# An antibody Fv against FlhC

The antibody covered a mixed surface on FlhC, a flagellar transcriptional regulator from a Gammaproteobacteria bacterium. Helices and an adjoining loop offered leucines and acidic side chains, a short strand added a glutamate and aromatic rings, and a small patch of alanine, proline and cysteine lay alongside.

Target sequence: MNLEETAVLLLLRSQHLDVGTIMDLLDLGDREFREMTTRNSQIHELLEARRQGTLPAIEVEPKQCLACSEWFMPYASERYCSDPCKVAGNIQNV

Starting Fv: VH: EVQLVESGGGLVQPGGSLRLSCAASGFTFSDYWMNWVRQAPGKGLEWVANINKNGALKYYVDSVRGRFTISRDNAKNSLYLQMNSLRAEDTAVYYCARDRRKQRFFPGSSFDYWGQGTLVTVSS VL: DIQMTQSPSTLSASVGDRVTITCRASQSIDNLLAWYQQKPRKAPKLLIYKASRLQSGVPSRFSGSGSGTEFTLTISSLQPDDFATYYCQQSQSLPATFGGGTKVEIK

All structures and binding effects were evaluated in silico rather than measured. Numbering is sequential along each chain, not by an antibody scheme. Binder residues are marked heavy or light, and all others belong to the target. Each step was compared with the parent, the best design up to that point.

## The CDR-H3 loop and its CDR-H2 neighbor

Step 1 paired heavy F106R with light S93G. Heavy Phe106 had rested against Leu3, Glu4 and Leu26, while light Ser93 had no lasting contact. The variant ranked worse. The arginine formed a salt bridge with Glu4 but gave up the leucines, which suggested that a charge pair was a poor exchange for nonpolar packing here.

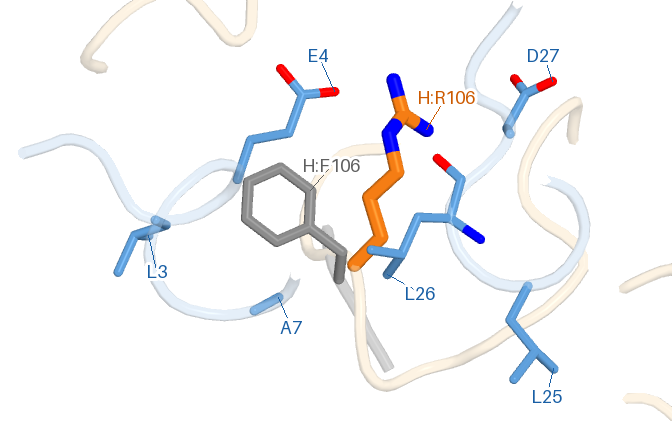
Heavy F106R near Leu3, Glu4 and Leu26, with the old side chain gray, the new one orange and target residues blue. Each close-up shows one of several predicted models, with close polar atoms joined by dashes; the text counts only contacts that most of the models share.

Step 2 introduced heavy L57S/K102Y/R104K. The leucine had touched Pro84, the lysine had grazed Glu70, and the arginine's backbone had hydrogen-bonded to Glu70. This design was expected to be a far weaker binder. It could not be placed reliably on the target, so no contacts explained the loss.

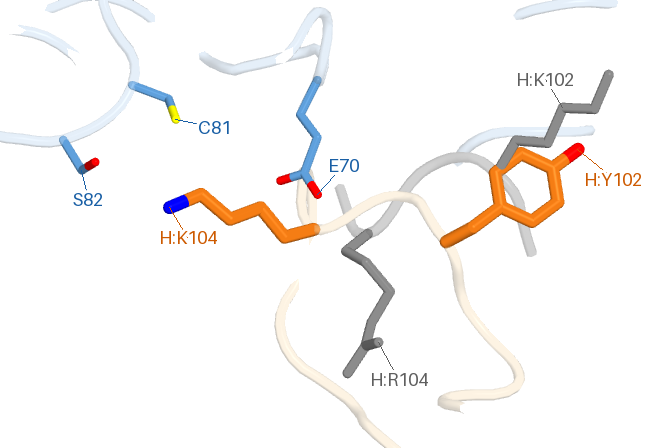
Heavy R104K and K102Y with Glu70, Cys81 and Ser82.

Step 3 made heavy W33H/A56I. Heavy Trp33, in CDR-H1, had hydrogen-bonded to Glu70, and heavy Ala56, in CDR-H2, had touched Cys85. The pair was expected to enhance affinity and was carried forward. The histidine kept the hydrogen bond, while the isoleucine spread across Ala67, Pro84 and Cys85. Fuller coverage of this nonpolar patch was the likely benefit, though the mutations were not tested separately.

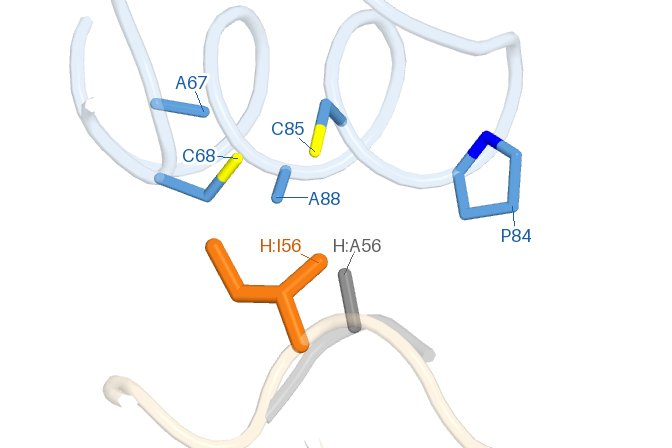
Heavy A56I beside Ala67, Pro84 and Cys85.

## CDR-H3 and the light-chain edge

In step 4, heavy F105N/F106I replaced two neighboring rings. Heavy Phe105 had lain against Leu11, Leu25, Leu26, Pro62, Trp71, Phe72 and Met73, and heavy Phe106 against Leu3, Glu4, Ala7 and Leu26. The result ranked far worse. The antibody shifted, leaving the asparagine with a backbone hydrogen bond to Glu70 and the isoleucine with only Leu26. New polar bonds apparently could not replace so much buried hydrophobic surface.

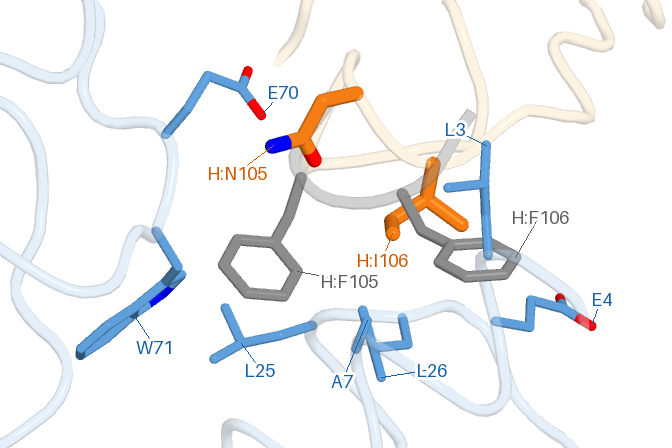
Heavy F105N/F106I with Leu3, Leu26, Glu70 and Trp71.

Step 5 combined heavy R100F/R104K with light R53I. Heavy Arg100 had formed a salt bridge with Asp27, heavy Arg104 had leaned on Glu70, and light Arg53 had paired with Glu4 while touching Glu32. Affinity was expected to fall sharply. No dependable binding geometry emerged, although removing two positive charges from an acidic surface was a plausible cause.

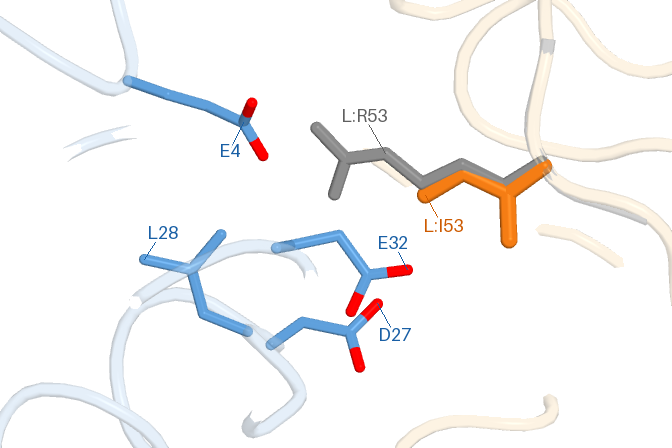
Light R53I laid onto the parent's pose, near Glu4, Asp27 and Glu32.

Step 6 brought in heavy Q103S and light N31S. The glutamine had contacted Leu25, and the asparagine had only brushed Glu4. This variant ranked better and became the parent. Heavy Ser103 kept Leu25 and added a hydrogen bond to Glu70, and the backbone of heavy Arg104 regained its own bond to Glu70. Light Ser31 made no stable contact, so the heavy mutation seemed the likelier contributor, perhaps by letting the loop settle against the strand.

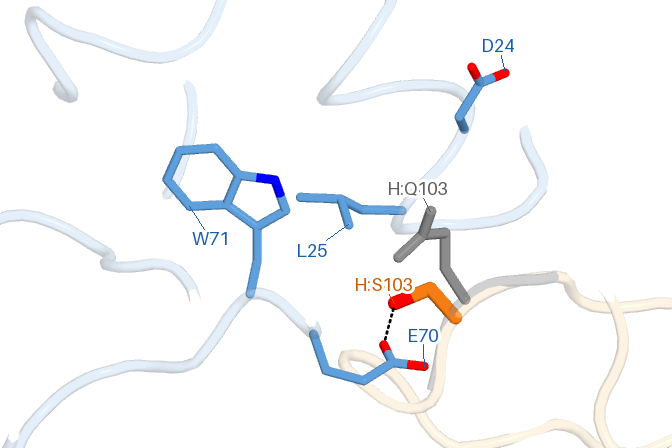
Heavy Q103S with Leu25, Glu70 and Trp71.

## Around Glu70 and the Pro84 patch

Step 7 applied heavy H33W/I56A/S103Q, restoring the starting heavy chain. The histidine had by now only skimmed Glu70, the isoleucine had covered Ala67, Pro84, Cys85 and Ala88, and the serine had engaged Leu25 and Glu70. A much weaker binder was predicted. The tryptophan bonded to Glu70 and the glutamine to the Trp71 backbone, but the alanine reached only Cys68, and heavy Leu57 lost Pro84. Uncovering that patch probably contributed to the drop.

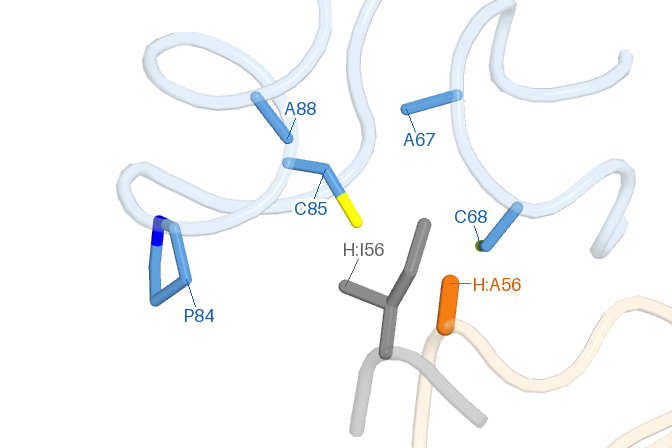
Heavy I56A beside Ala67, Cys68, Pro84 and Cys85.

Step 8 tested heavy R104N/G108Q. The arginine had bonded to Glu70 through its backbone, and the glycine had no regular partner. The ranking was essentially unchanged, and the parent stayed. Heavy Gln108 gained a hydrogen bond to Asp27, but heavy Asn104, Ser103 and Lys53 no longer bonded to Glu70. Gains and losses may have cancelled.

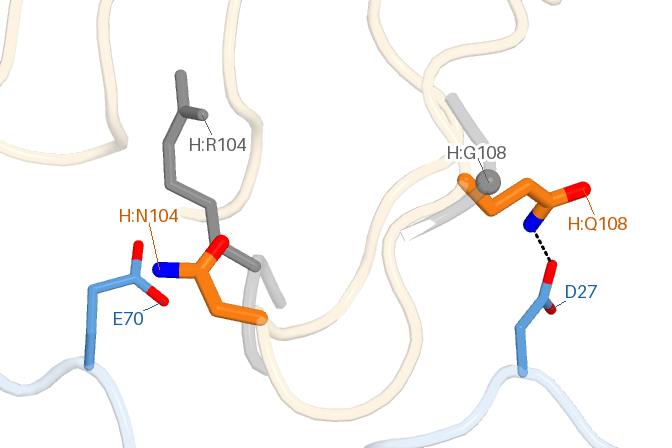
Heavy R104N/G108Q with Asp27 and Glu70.

Heavy L57F/K102S/R104S followed in step 9. The leucine had sat on Pro84 and Cys85, the lysine had scarcely reached Glu70, and the arginine had made its backbone bond there. These mutations were expected to reduce affinity greatly. With no trustworthy complex to inspect, the cause remained open, though step 2 had altered the same positions with a similar result.

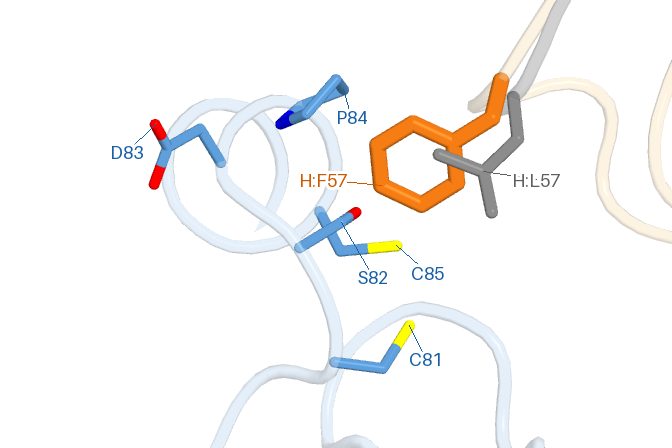
Heavy L57F laid onto the parent's pose, near Ser82, Pro84 and Cys85.

Step 10 joined heavy K53W to light D30M. Heavy Lys53 had formed a salt bridge with Glu70, while light Asp30 had touched Leu3 and hydrogen-bonded to its backbone. The design ranked far below the parent. In a shifted pose, the tryptophan contacted Cys68 and bonded to its backbone, and the methionine met Leu3 without a hydrogen bond. Light Arg53 also lost Glu4. Removing polar anchors on both chains probably disturbed the fit.

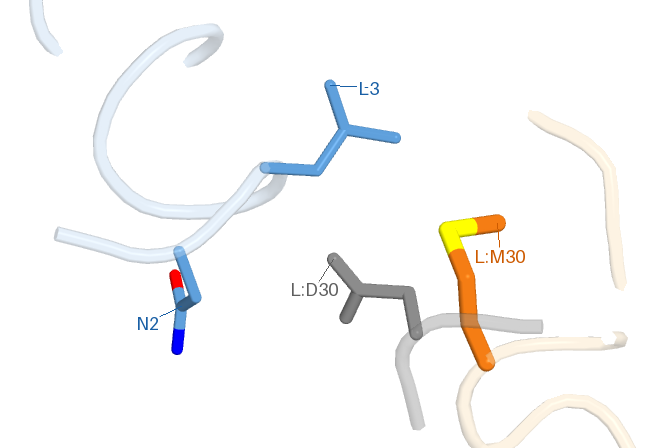
Light D30M beside Asn2 and Leu3.

## The hydrophobic contacts of the heavy chain

Step 11 combined heavy F105D/F106N with the framework mutation light Y49H. The rings had covered the helical leucines and the stretch from Trp71 to Met73, whereas the tyrosine had just grazed Asp27. The variant was expected to bind far more weakly, and it found no convincing pose. Small polar groups likely suited this greasy surface poorly, especially an aspartate on an already acidic site.

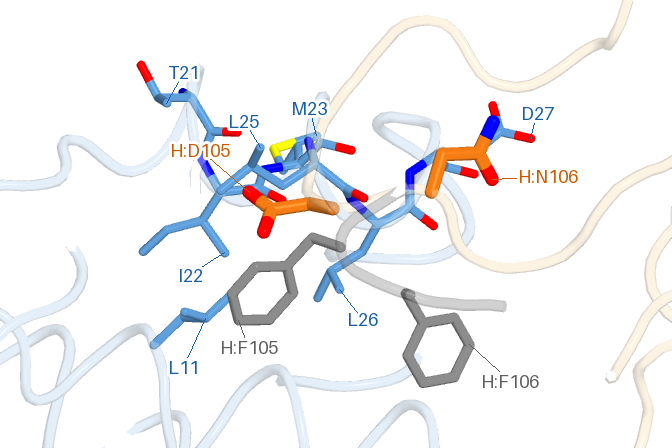
Heavy F105D/F106N laid onto the parent's pose, with Leu11, Leu25 and Leu26.

Step 12 made heavy I56A/S103Q/R104G. The isoleucine had covered the Pro84 patch, the serine had contacted Leu25 and Glu70, and the arginine's backbone had bonded to Glu70. This ranked far worse, with no reliable placement. Two of the mutations echoed step 7, and the glycine may also have loosened CDR-H3.

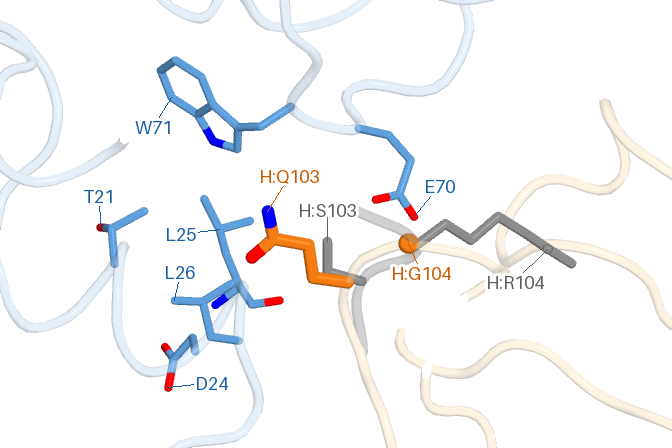
Heavy S103Q/R104G laid onto the parent's pose, near Leu25, Glu70 and Trp71.

In step 13, heavy I56V/S103K changed that same isoleucine on the Pro84 patch and the serine between Leu25 and Glu70. The pair was expected to reduce affinity. The valine reached only Ala67 and Cys68, and the lysine hardly met Asp24 and Leu25. CDR-H2 gained hydrogen bonds but lost its Pro84 contact and its Glu70 salt bridge. Valine may have been too short, or lysine too long.

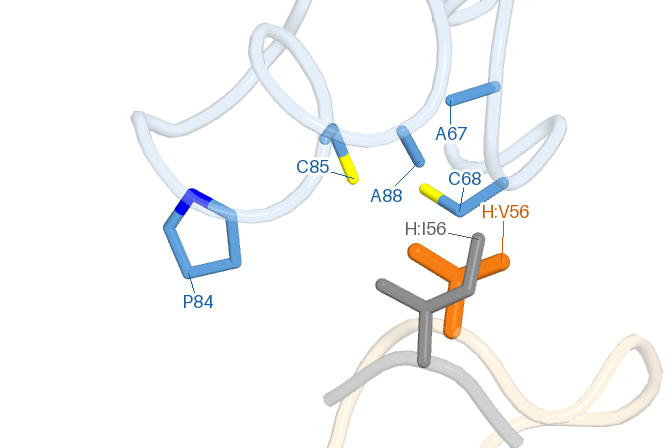
Heavy I56V with Ala67, Cys68, Pro84 and Ala88.

## The acidic rim and the helical face

Step 14 introduced heavy H33W/R104N and light Q92L. The histidine had lightly touched Glu70, the arginine's backbone had bonded to it, and the glutamine had brushed Leu3. This design was expected to be a stronger binder and became the parent. Heavy Trp33 hydrogen-bonded to Glu70, while heavy Asn104 and light Leu92 made only marginal contact. The tryptophan plausibly helped now that heavy Ile56 and Ser103 were in place, but no variant isolated it.

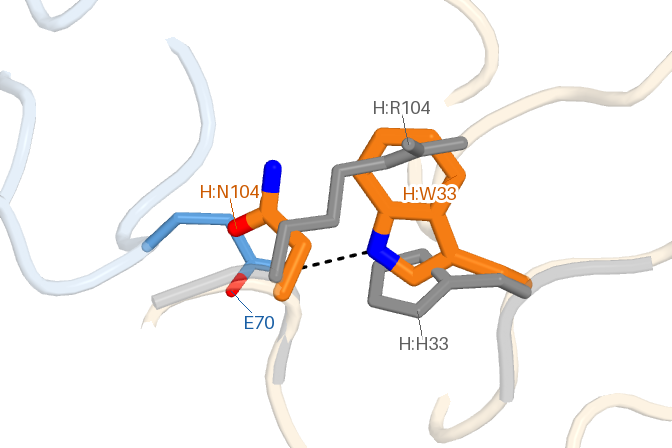
Heavy H33W/R104N around Glu70.

Step 15 paired heavy R100Y with light D30E. The arginine had formed a salt bridge with Asp27, and the aspartate had touched Asn2 and Leu3, bonding to the latter's backbone. Predicted affinity dropped steeply. The glutamate preserved the aspartate's contacts, but the tyrosine met Asp27 with only a hydrogen bond and packing, and heavy Phe106 lost Ala7 and Leu26. The missing charge was the likelier cause, consistent with step 5.

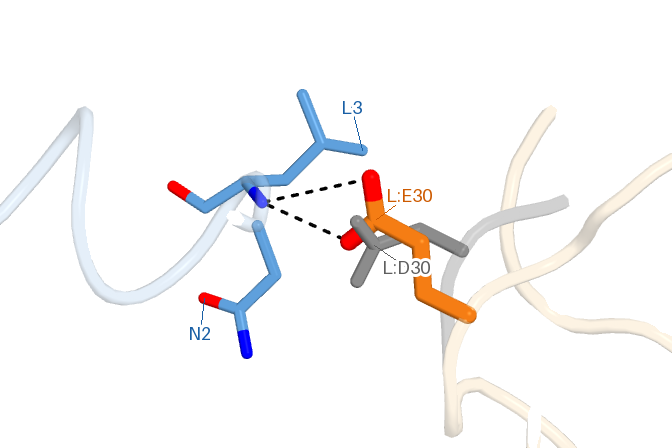
Light D30E beside Asn2 and Leu3.

Step 16 tested heavy N52I/F105H/F106H. The asparagine had skimmed Cys68, heavy Phe105 had contacted Leu11, Trp71, Phe72 and Met73, and heavy Phe106 had contacted Leu3, Glu4, Ala7 and Leu26. The variant ranked far worse and yielded no credible complex. Histidine kept a ring at both CDR-H3 positions but was probably too polar, although the isoleucine could also have contributed.

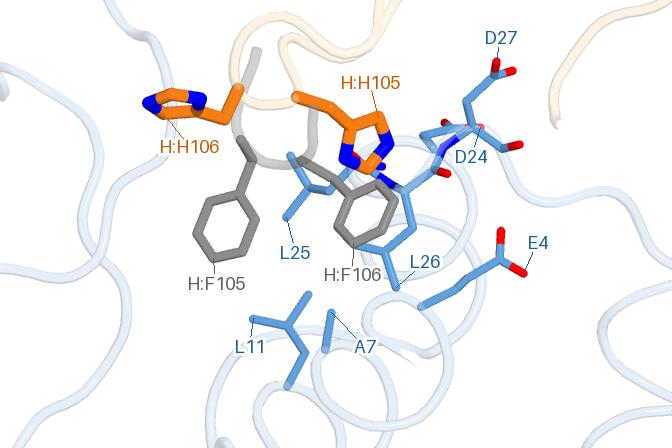
Heavy F105H/F106H laid onto the parent's pose, with Ala7, Leu11, Leu25 and Leu26.

## The whole interface

The best design came from step 14. It carried heavy A56I/Q103S/R104N and light N31S/Q92L, with heavy Trp33 restored. It ranked far better than the start, and its interface was predicted with confidence.

Final Fv: VH: EVQLVESGGGLVQPGGSLRLSCAASGFTFSDYWMNWVRQAPGKGLEWVANINKNGILKYYVDSVRGRFTISRDNAKNSLYLQMNSLRAEDTAVYYCARDRRKSNFFPGSSFDYWGQGTLVTVSS VL: DIQMTQSPSTLSASVGDRVTITCRASQSIDSLLAWYQQKPRKAPKLLIYKASRLQSGVPSRFSGSGSGTEFTLTISSLQPDDFATYYCQQSLSLPATFGGGTKVEIK

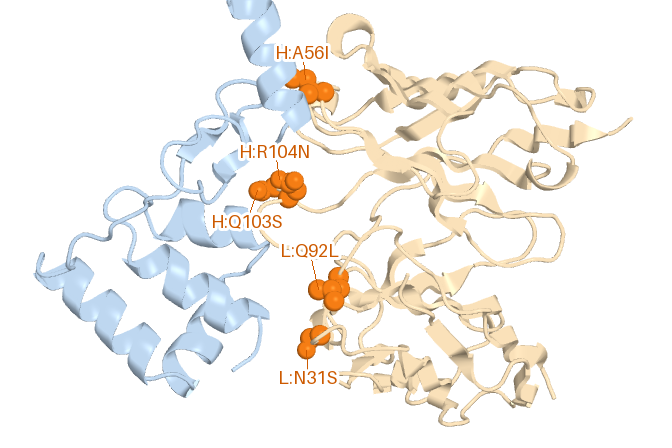
The final complex, with the target pale blue, the binder pale orange and side chains that differ from the start as orange spheres.

The predictions favored a hydrophobic center, with heavy Phe105 on Leu11 and Trp71 to Met73, and heavy Phe106 on Leu3, Ala7 and Leu26. They also favored sizeable aliphatic side chains, heavy Ile56 and Leu57, over Pro84 and Cys85. Positive charges suited the acidic rim: heavy Arg100 at Asp27, heavy Lys53 at Glu70, and light Lys50 and Arg53 at Glu4. Heavy Trp33 donated a hydrogen bond to Glu70, light Asp30 accepted one from the Leu3 backbone, and the small heavy Ser103 fitted beside Leu25.

Since mutations came in groups, these preferences remained inferences. The predictions argued against polar replacements for the two phenylalanines, against shrinking heavy Ile56, and against trading the rim's salt bridges for bulky neutral side chains.